The target was an EfeO-type cupredoxin-like domain-containing protein from Chloroflexota.

Target sequence, possibly a single domain of the protein: MLKKSIFLLILVFLSACQSGGPSTKLTVELSDFAITPNQLSVPAGAEIQIKVVNNGTVEHNFYIMQYGVDVGDMFDEEDIANAYWEVDAQPDESVELSFTAPDQPGTYQIVCGMPGHLQAGMVGTLEVVK

Starting minibinder: SFYRRMRRFFQRLIRRFQEERAQGRRSAAELRQQAREDMREFMREQLLRGNGRESEREQRMMRSQMLSYQLAFEAMYARLAQ

Backbone model:
Amino acid sequence: MLKKSIFLLILVFLSACQSGGPSTKLTVELSDFAITPNQLSVPAGAEIQIKVVNNGTVEHNFYIMQYGVDVGDMFDEEDIANAYWEVDAQPDESVELSFTAPDQPGTYQIVCGMPGHLQAGMVGTLEVVK
Amino acid sequence: SFYRRMRRFFQRLIRRFQEERAQGRRSAAELRQQAREDMREFMREQLLRGNGRESEREQRMMRSQMLSYQLAFEAMYARLAQ
């Protein structure tokens, strides 16, 4: 009984560690095949410090699309041209960078642009808040 | 280029897989096996396209990208099986 209760508390703590509020400091894990967390929030126009960690076995990247862009079900060459910001990460690579958050408040798409990775579930959102 | 051809191939492969699943004439397992064969054939055709002129580094890069395709397809398949 006590062992089951400890397990449940651990699961609750893991869930409670996810943040939904705006931050200027982000950590993102890329895996085969997920972006974690897949819902991020930043203040509009702020300088963002981001750490991108690829714990997968293949290359991943992290695209933030321009405002109003809908990638749909296929990432293609047109989507590359419509990216706001992107970074690539090789297997086991950790990259620390900064970028300026968009000025326009709203929801921006996040995707991995490697062939097939969007379809495998590598999608998310960036909320830009005023 | 290889990336553009690979992207178009994968788009067609996913579209065909989804359409044939919707028709219900073939099992998901049969369609998965067909997709695996199509991916192997695509890779063979890309290597023959260079007629052996690609460097070992280029060939490793192409195989690495195809492995990414294969893993992503299997992940997509697993999600649909739920």

All structures and effects described here were computed predictions of the binding interface, not measurements.

## Step 1: Position 75

Predicted affinity following p.Ala75Trp turned out lower. Ala75, in the binder's third helix, had rested against Phe33 in a target loop. With tryptophan, the complex could not be modelled reliably, perhaps because the large indole did not fit where a methyl group had.

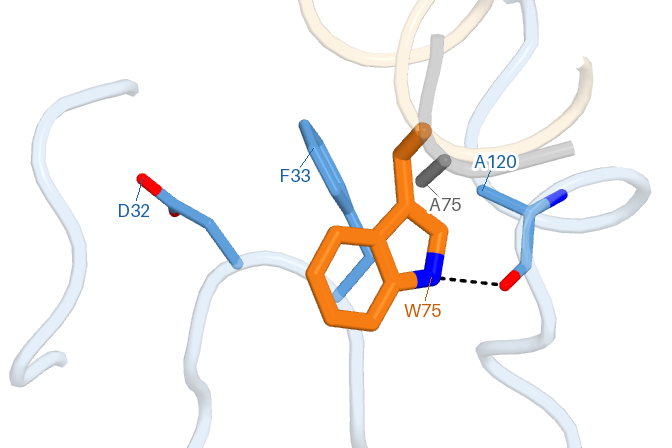
The p.Ala75Trp edit near target Asp32, Phe33 and Ala120, with the old side chain in gray, the new one in orange and target residues in blue. The close-ups each come from a single predicted structure, whose polar contacts are dashed; some don't hold up in repeat predictions, and the text doesn't count them.

## Step 2: Positions 71 and 76

The p.Leu71Ala + p.Met76Ala variant was predicted to be a far worse binder than the running best. In the third helix, Leu71 had met target Phe33 and Met76 had met target Gln119. Shortening both left no dependable binding arrangement. Lost nonpolar surface was a plausible cause, though neither edit could be blamed individually.

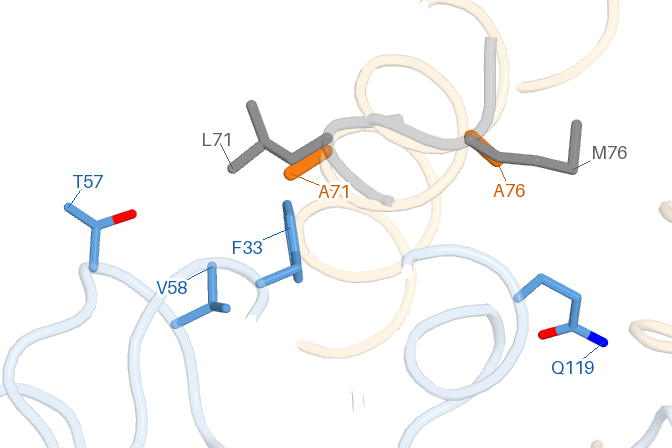
The p.Leu71Ala + p.Met76Ala edits with target Phe33, Thr57, Val58 and Gln119.

## Step 3: Positions 7 and 65

Following p.Arg7Leu + p.Gln65His, the binder was predicted to bind more strongly, and both edits were kept. Arg7, in the first helix, had hydrogen-bonded to the target backbone at Phe75 and Gly113. Leucine instead nestled against target Phe75, Asp76, Glu77 and Pro115. In the third helix, Gln65 had only grazed target Met114 and Pro115, whereas histidine lay against Met114.

Binder Tyr3 also gained contacts with target Ile80 and the Gly113 backbone. Closer packing seemed to outweigh the lost hydrogen bonds, but the credit belonged to the pair.

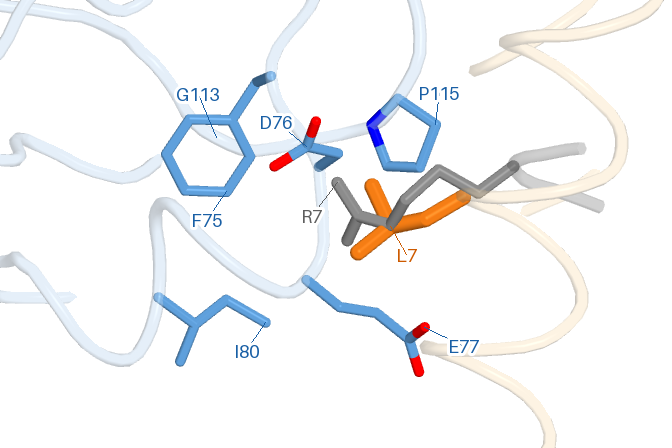
The p.Arg7Leu edit with target Phe75, Asp76, Glu77, Ile80, Gly113 and Pro115.

## Step 4: Positions 68 and 76

Computed affinity following p.Ser68Ala + p.Met76Ile turned out much lower, and the binder's placement became uncertain. Binder Ser68 had touched target Val58 and hydrogen-bonded to target His117, a bond that alanine's side chain could not make. Isoleucine meanwhile put a stiffer, branched group where Met76 had met target Gln119. This step alone could not separate the two effects.

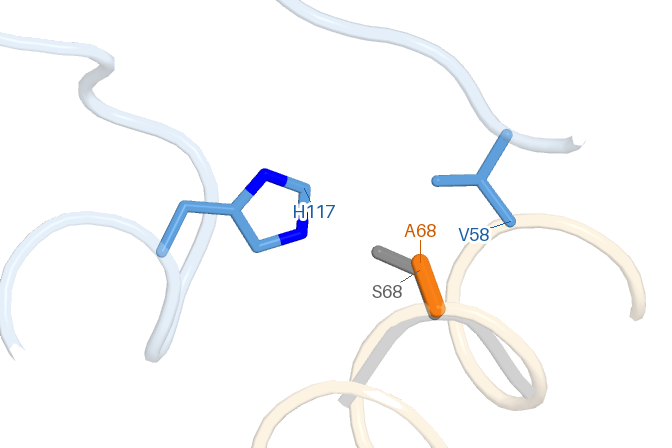
The p.Ser68Ala edit with target Val58 and His117.

## Step 5: Position 69

The p.Tyr69Phe variant was a better predicted binder than the running best and replaced it. Both rings lay against target Pro115 from the third helix, so the hydroxyl appeared dispensable, and burying it may have carried a cost. The contacts did not explain the gain: binder Leu7 lost touch with target Glu77, and binder His65 with target Met114.

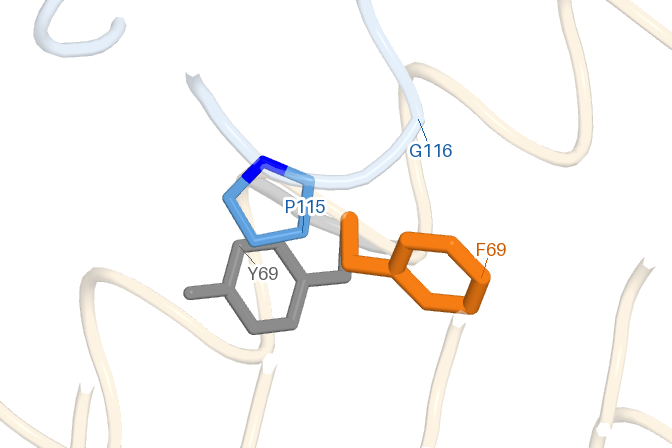
The p.Tyr69Phe edit with target Pro115 and Gly116.

## Step 6: Position 8

Following p.Arg8Met, the binder was expected to bind about as strongly as before, and the edit was not kept. Arg8, in the first helix, had formed a salt bridge with target Glu77, while methionine found no lasting partner. Binder Tyr3 and Met6 also left target Pro115. The bridge seemed to add little, possibly because binder Arg4 could pair with the same glutamate.

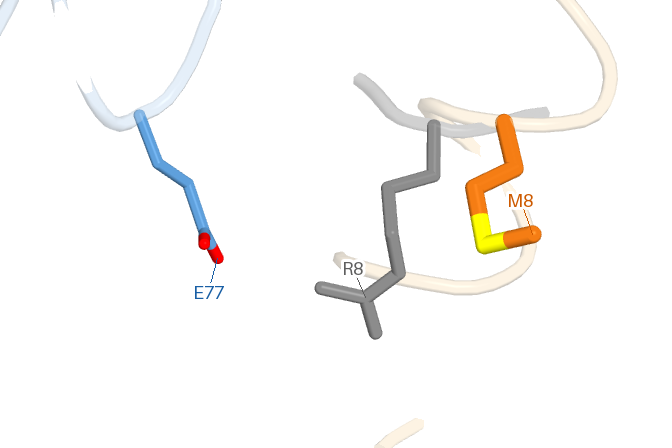
The p.Arg8Met edit with target Glu77.

## Step 7: Position 79

Modelled affinity following p.Arg79Tyr turned out far lower. Arg79, near the end of the third helix, had leaned on target Ala120, but tyrosine made no persistent contact. The binder shifted, gaining contacts with target Ile80 and Glu59 while its Ala72 parted from target His117. A flexible side chain may have reached this edge of the site more easily than a rigid ring.

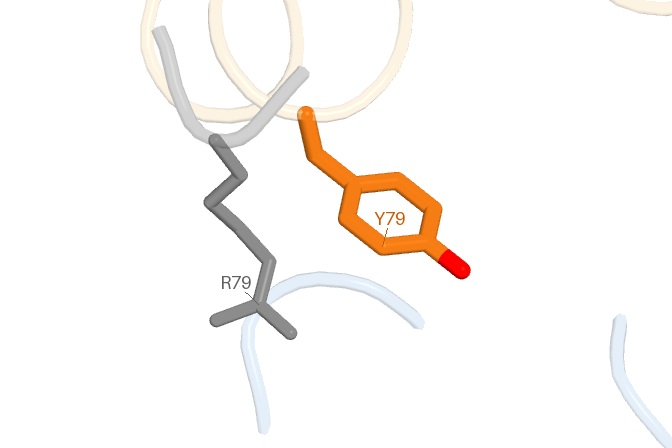
The p.Arg79Tyr edit, with the old binder laid onto the new pose and no target residue close enough to be drawn.

## Step 8: Position 72

The p.Ala72Leu variant was predicted to bind far worse than the running best. Ala72, in the third helix, had sat against target Phe33, Gly116 and His117. With leucine, no trustworthy complex emerged, suggesting that the helix ran too close to the target here to admit a larger side chain.

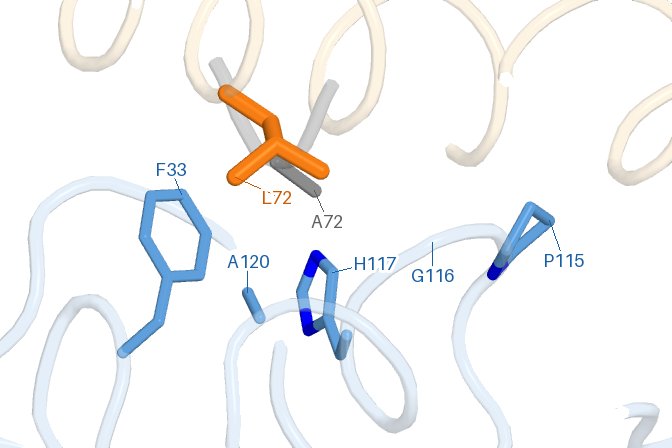
The p.Ala72Leu edit with target Phe33, Pro115, Gly116, His117 and Ala120.

## Step 9: Positions 4 and 72

Following p.Arg4His + p.Ala72Leu, predicted binding was much weaker, again without a reliable arrangement. Arg4, in the first helix, had formed a salt bridge with target Glu77, which a shorter, mostly neutral histidine would struggle to maintain. However, p.Ala72Leu alone had already caused a large loss, so the histidine's own effect remained unknown.

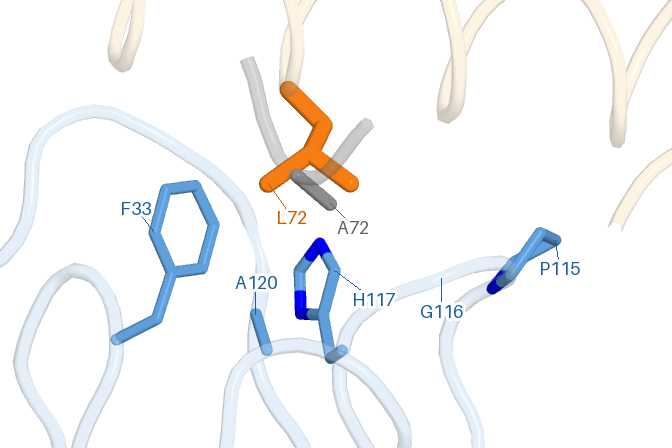
The p.Ala72Leu edit of this pair, with target Phe33, Pro115, Gly116, His117 and Ala120.

## Step 10: Positions 75 and 76

Predicted affinity following p.Ala75Ile + p.Met76Gln turned out lower. Isoleucine kept alanine's contact with target Phe33 and added target Ala120, while glutamine, like methionine, lay against target Gln119. The contacts thus gave no obvious reason for the decline. Crowding at binder position 75, polarity at 76, or both could have been responsible.

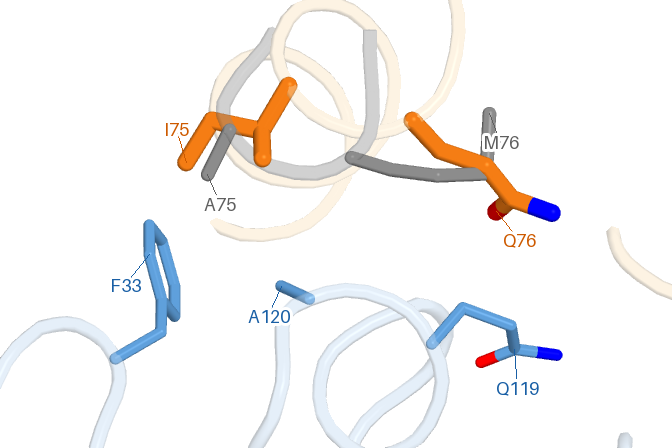
The p.Ala75Ile + p.Met76Gln edits with target Phe33, Gln119 and Ala120.

## Step 11: Position 72

The p.Ala72Gly variant was a far better predicted binder than the running best and was carried forward. Where alanine had pressed on target Phe33, Gly116 and His117, glycine only brushed these residues and Pro115. Elsewhere, binder Tyr3 left target Pro115 and gained a hydrogen bond to target Asn61, while binder Arg4 and Leu7 reached target Ile80.

Glycine usually destabilizes a helix, but removing the methyl group may have let the whole binder settle more snugly. That reading also fitted the large loss with leucine.

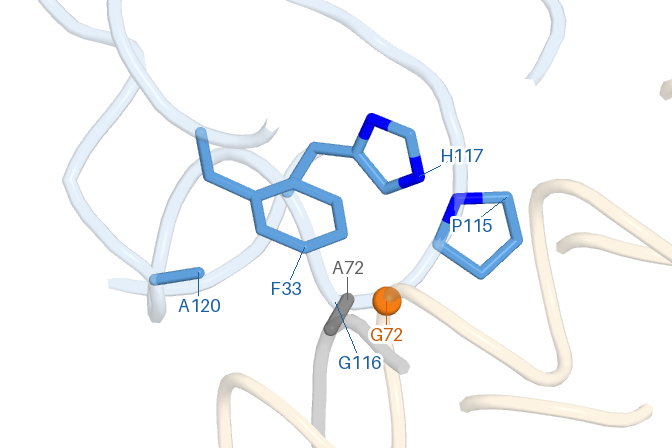
The p.Ala72Gly edit with target Phe33, Pro115, Gly116, His117 and Ala120.

## Step 12: Positions 4 and 7

Following p.Arg4Gln + p.Leu7Tyr, the binder was expected to bind much more weakly. Glutamine lost arginine's salt bridge with target Glu77 and its contact with Ile80. Leucine had fitted among target Phe75, Asp76, Ile80 and Pro115, of which tyrosine retained only Pro115. Binder Tyr3 also lost its hydrogen bonds, so either edit, or both, may have unseated the start of the first helix.

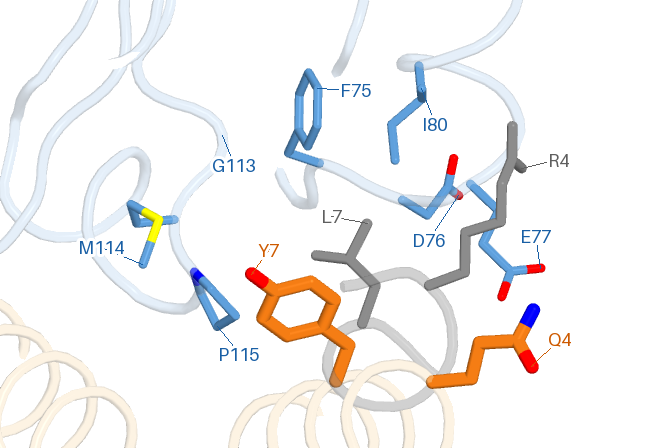
The p.Arg4Gln + p.Leu7Tyr edits with target Phe75, Asp76, Glu77, Ile80, Gly113 and Pro115.

## Step 13: Position 18

Computed affinity following p.Gln18Leu turned out essentially unchanged, and glutamine stayed. Neither residue engaged the target consistently from this point farther along the first helix, so the added hydrophobic surface apparently had nothing to cover.

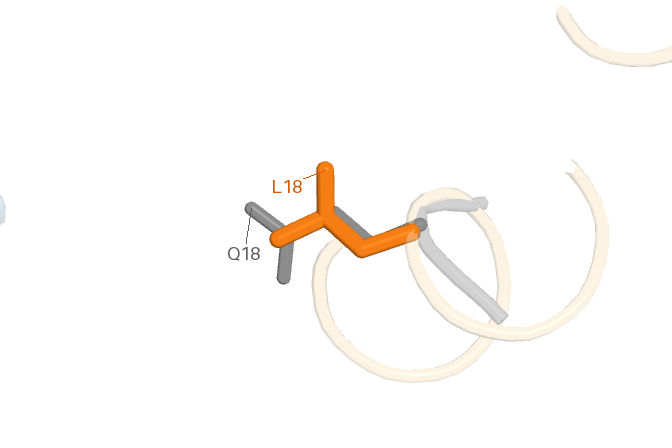
The p.Gln18Leu edit, with no target residue close enough to be drawn.

## Step 14: Position 7

The p.Leu7Ala variant was modelled as a far worse binder than the running best. Alanine held none of leucine's contacts with target Phe75, Asp76, Ile80 and Pro115. Binder Tyr3 lost its bond to target Asn61, and binder Arg4 left target Ile80. Leucine therefore seemed both to fill a hollow and to steady its neighbours.

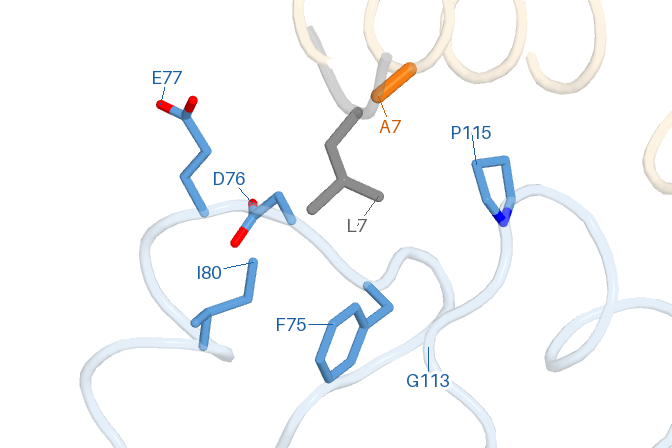
The p.Leu7Ala edit with target Phe75, Asp76, Glu77, Ile80, Gly113 and Pro115.

## Step 15: Position 65

Following p.His65Phe, the binder was predicted to bind far more weakly. In the running best, His65 hydrogen-bonded to target Glu59 and lay against target Met114. Phenylalanine, lacking ring nitrogens, met target Pro115 instead. Binder Ser64 also traded its bonds to target Glu59 and Gln90 for one to the Glu59 backbone. Histidine had probably supported a polar network that a hydrocarbon ring could not.

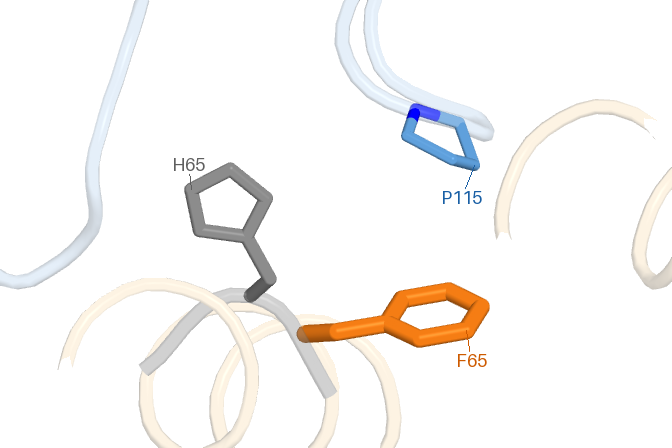
The p.His65Phe edit near target Pro115, with the old binder laid onto the new pose.

## Step 16: Position 7

Modelled affinity following p.Leu7Tyr turned out much lower. Tyrosine hydrogen-bonded to the target backbone at Phe75 and Asp76 and touched Glu77 and Pro115, but lost leucine's contact with Ile80. Binder Tyr3 again lost its hold on target Asn61, Ile80 and the Gly113 backbone.

This edit alone could thus account for the loss in step 12. As with the original arginine, backbone hydrogen bonds seemed a poor substitute for leucine's fit.

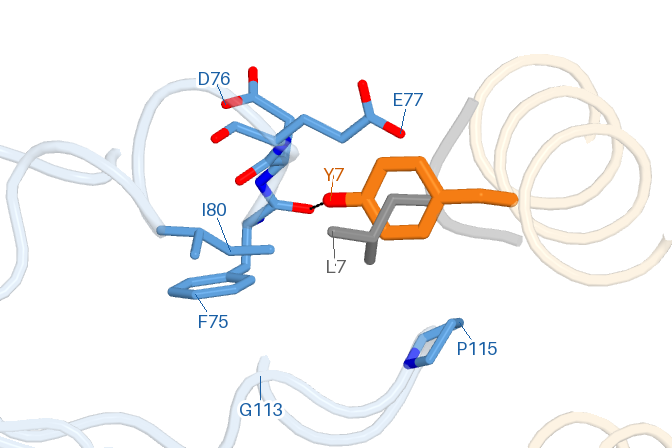
The p.Leu7Tyr edit with target Phe75, Asp76, Glu77, Ile80, Gly113 and Pro115.

## Step 17: Position 76

The p.Met76Ile variant was predicted to be about as good a binder as the running best, which stayed in place. Isoleucine preserved methionine's contacts with target Gly116 and Gln119 and added Ala120, while binder Arg79 moved from Ala120 to the Gln119 backbone. This tolerance pointed to p.Ser68Ala as the likelier cause of the loss in step 4, although the binder had changed in between.

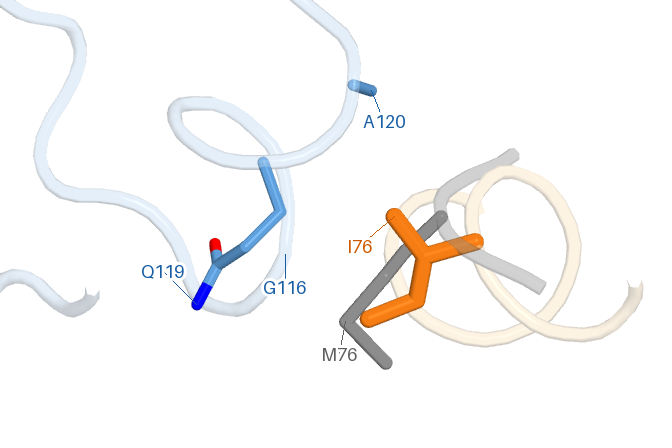
The p.Met76Ile edit with target Gly116, Gln119 and Ala120.

## Step 18: Position 76

Following p.Met76Arg, expected binding was far weaker. Arginine kept methionine's contact with target Gln119 but not with Gly116. Farther away, binder Arg4 lost its salt bridge with target Glu77, and binder Ser64 its bond to target Glu59. Since isoleucine had been tolerated, this spot probably favored a nonpolar side chain over a long, charged one.

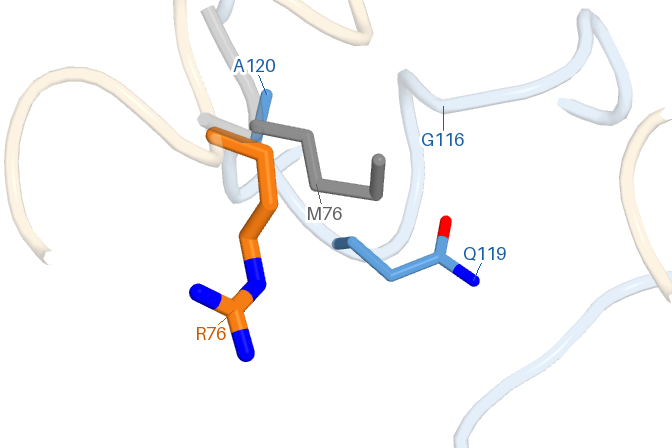
The p.Met76Arg edit with target Gly116, Gln119 and Ala120.

## Step 19: Position 10

Predicted affinity following p.Phe10Asn turned out lower. From the first helix, Phe10 had spanned target Met74, Pro115, Gly116 and Gln119, whereas the small, polar asparagine reached only Pro115. The broad ring was probably needed to cover this largely nonpolar patch.

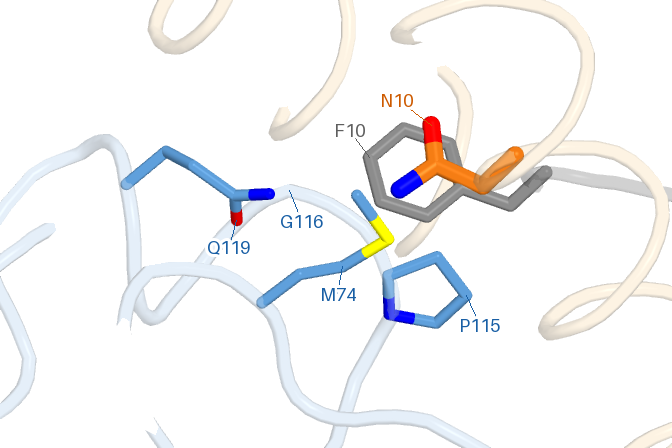
The p.Phe10Asn edit with target Met74, Pro115, Gly116 and Gln119.

## The final design and what the predictions favored

The best design came from step 11 and carried p.Arg7Leu + p.Gln65His + p.Tyr69Phe + p.Ala72Gly. It had a confidently modelled interface and was predicted to bind far better than the starting binder.

Final sequence: SFYRRMLRFFQRLIRRFQEERAQGRRSAAELRQQAREDMREFMREQLLRGNGRESEREQRMMRSHMLSFQLGFEAMYARLAQ

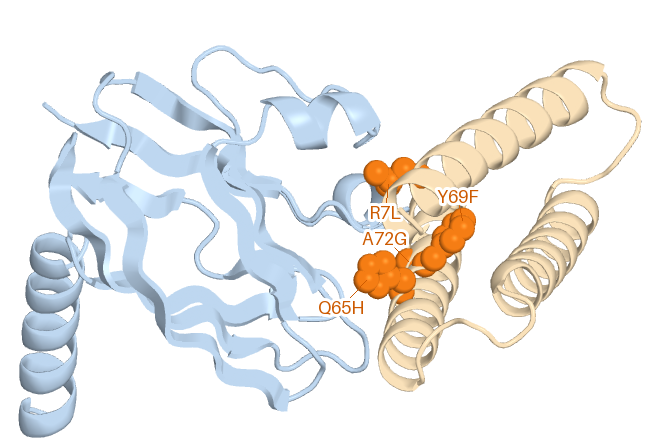
The whole final complex, with the target in pale blue, the binder in pale orange and the side chains that differ from the start as orange spheres.

The predictions favored nonpolar side chains of well-matched size around the target's Pro115 and Gly116: leucine at binder position 7, phenylalanine at 10 and 69, and methionine or isoleucine at 76. Facing target Phe33, they favored very little bulk, with glycine at 72 and alanine at 75.

The favored polar groups were binder His65 beside target Glu59, Arg79 beside target Ala120 and, on less direct evidence, Ser68 bonded to target His117. Binder Tyr3, Arg4 and Ser64 also made polar contacts, but none was edited alone. The salt bridge from binder Arg8 appeared dispensable, and position 18 made little difference.

The changes to avoid, by these predictions, were added bulk at binder position 72 or 75, alanine or tyrosine at 7, a small polar residue at 10, phenylalanine at 65, arginine at 76 and tyrosine at 79.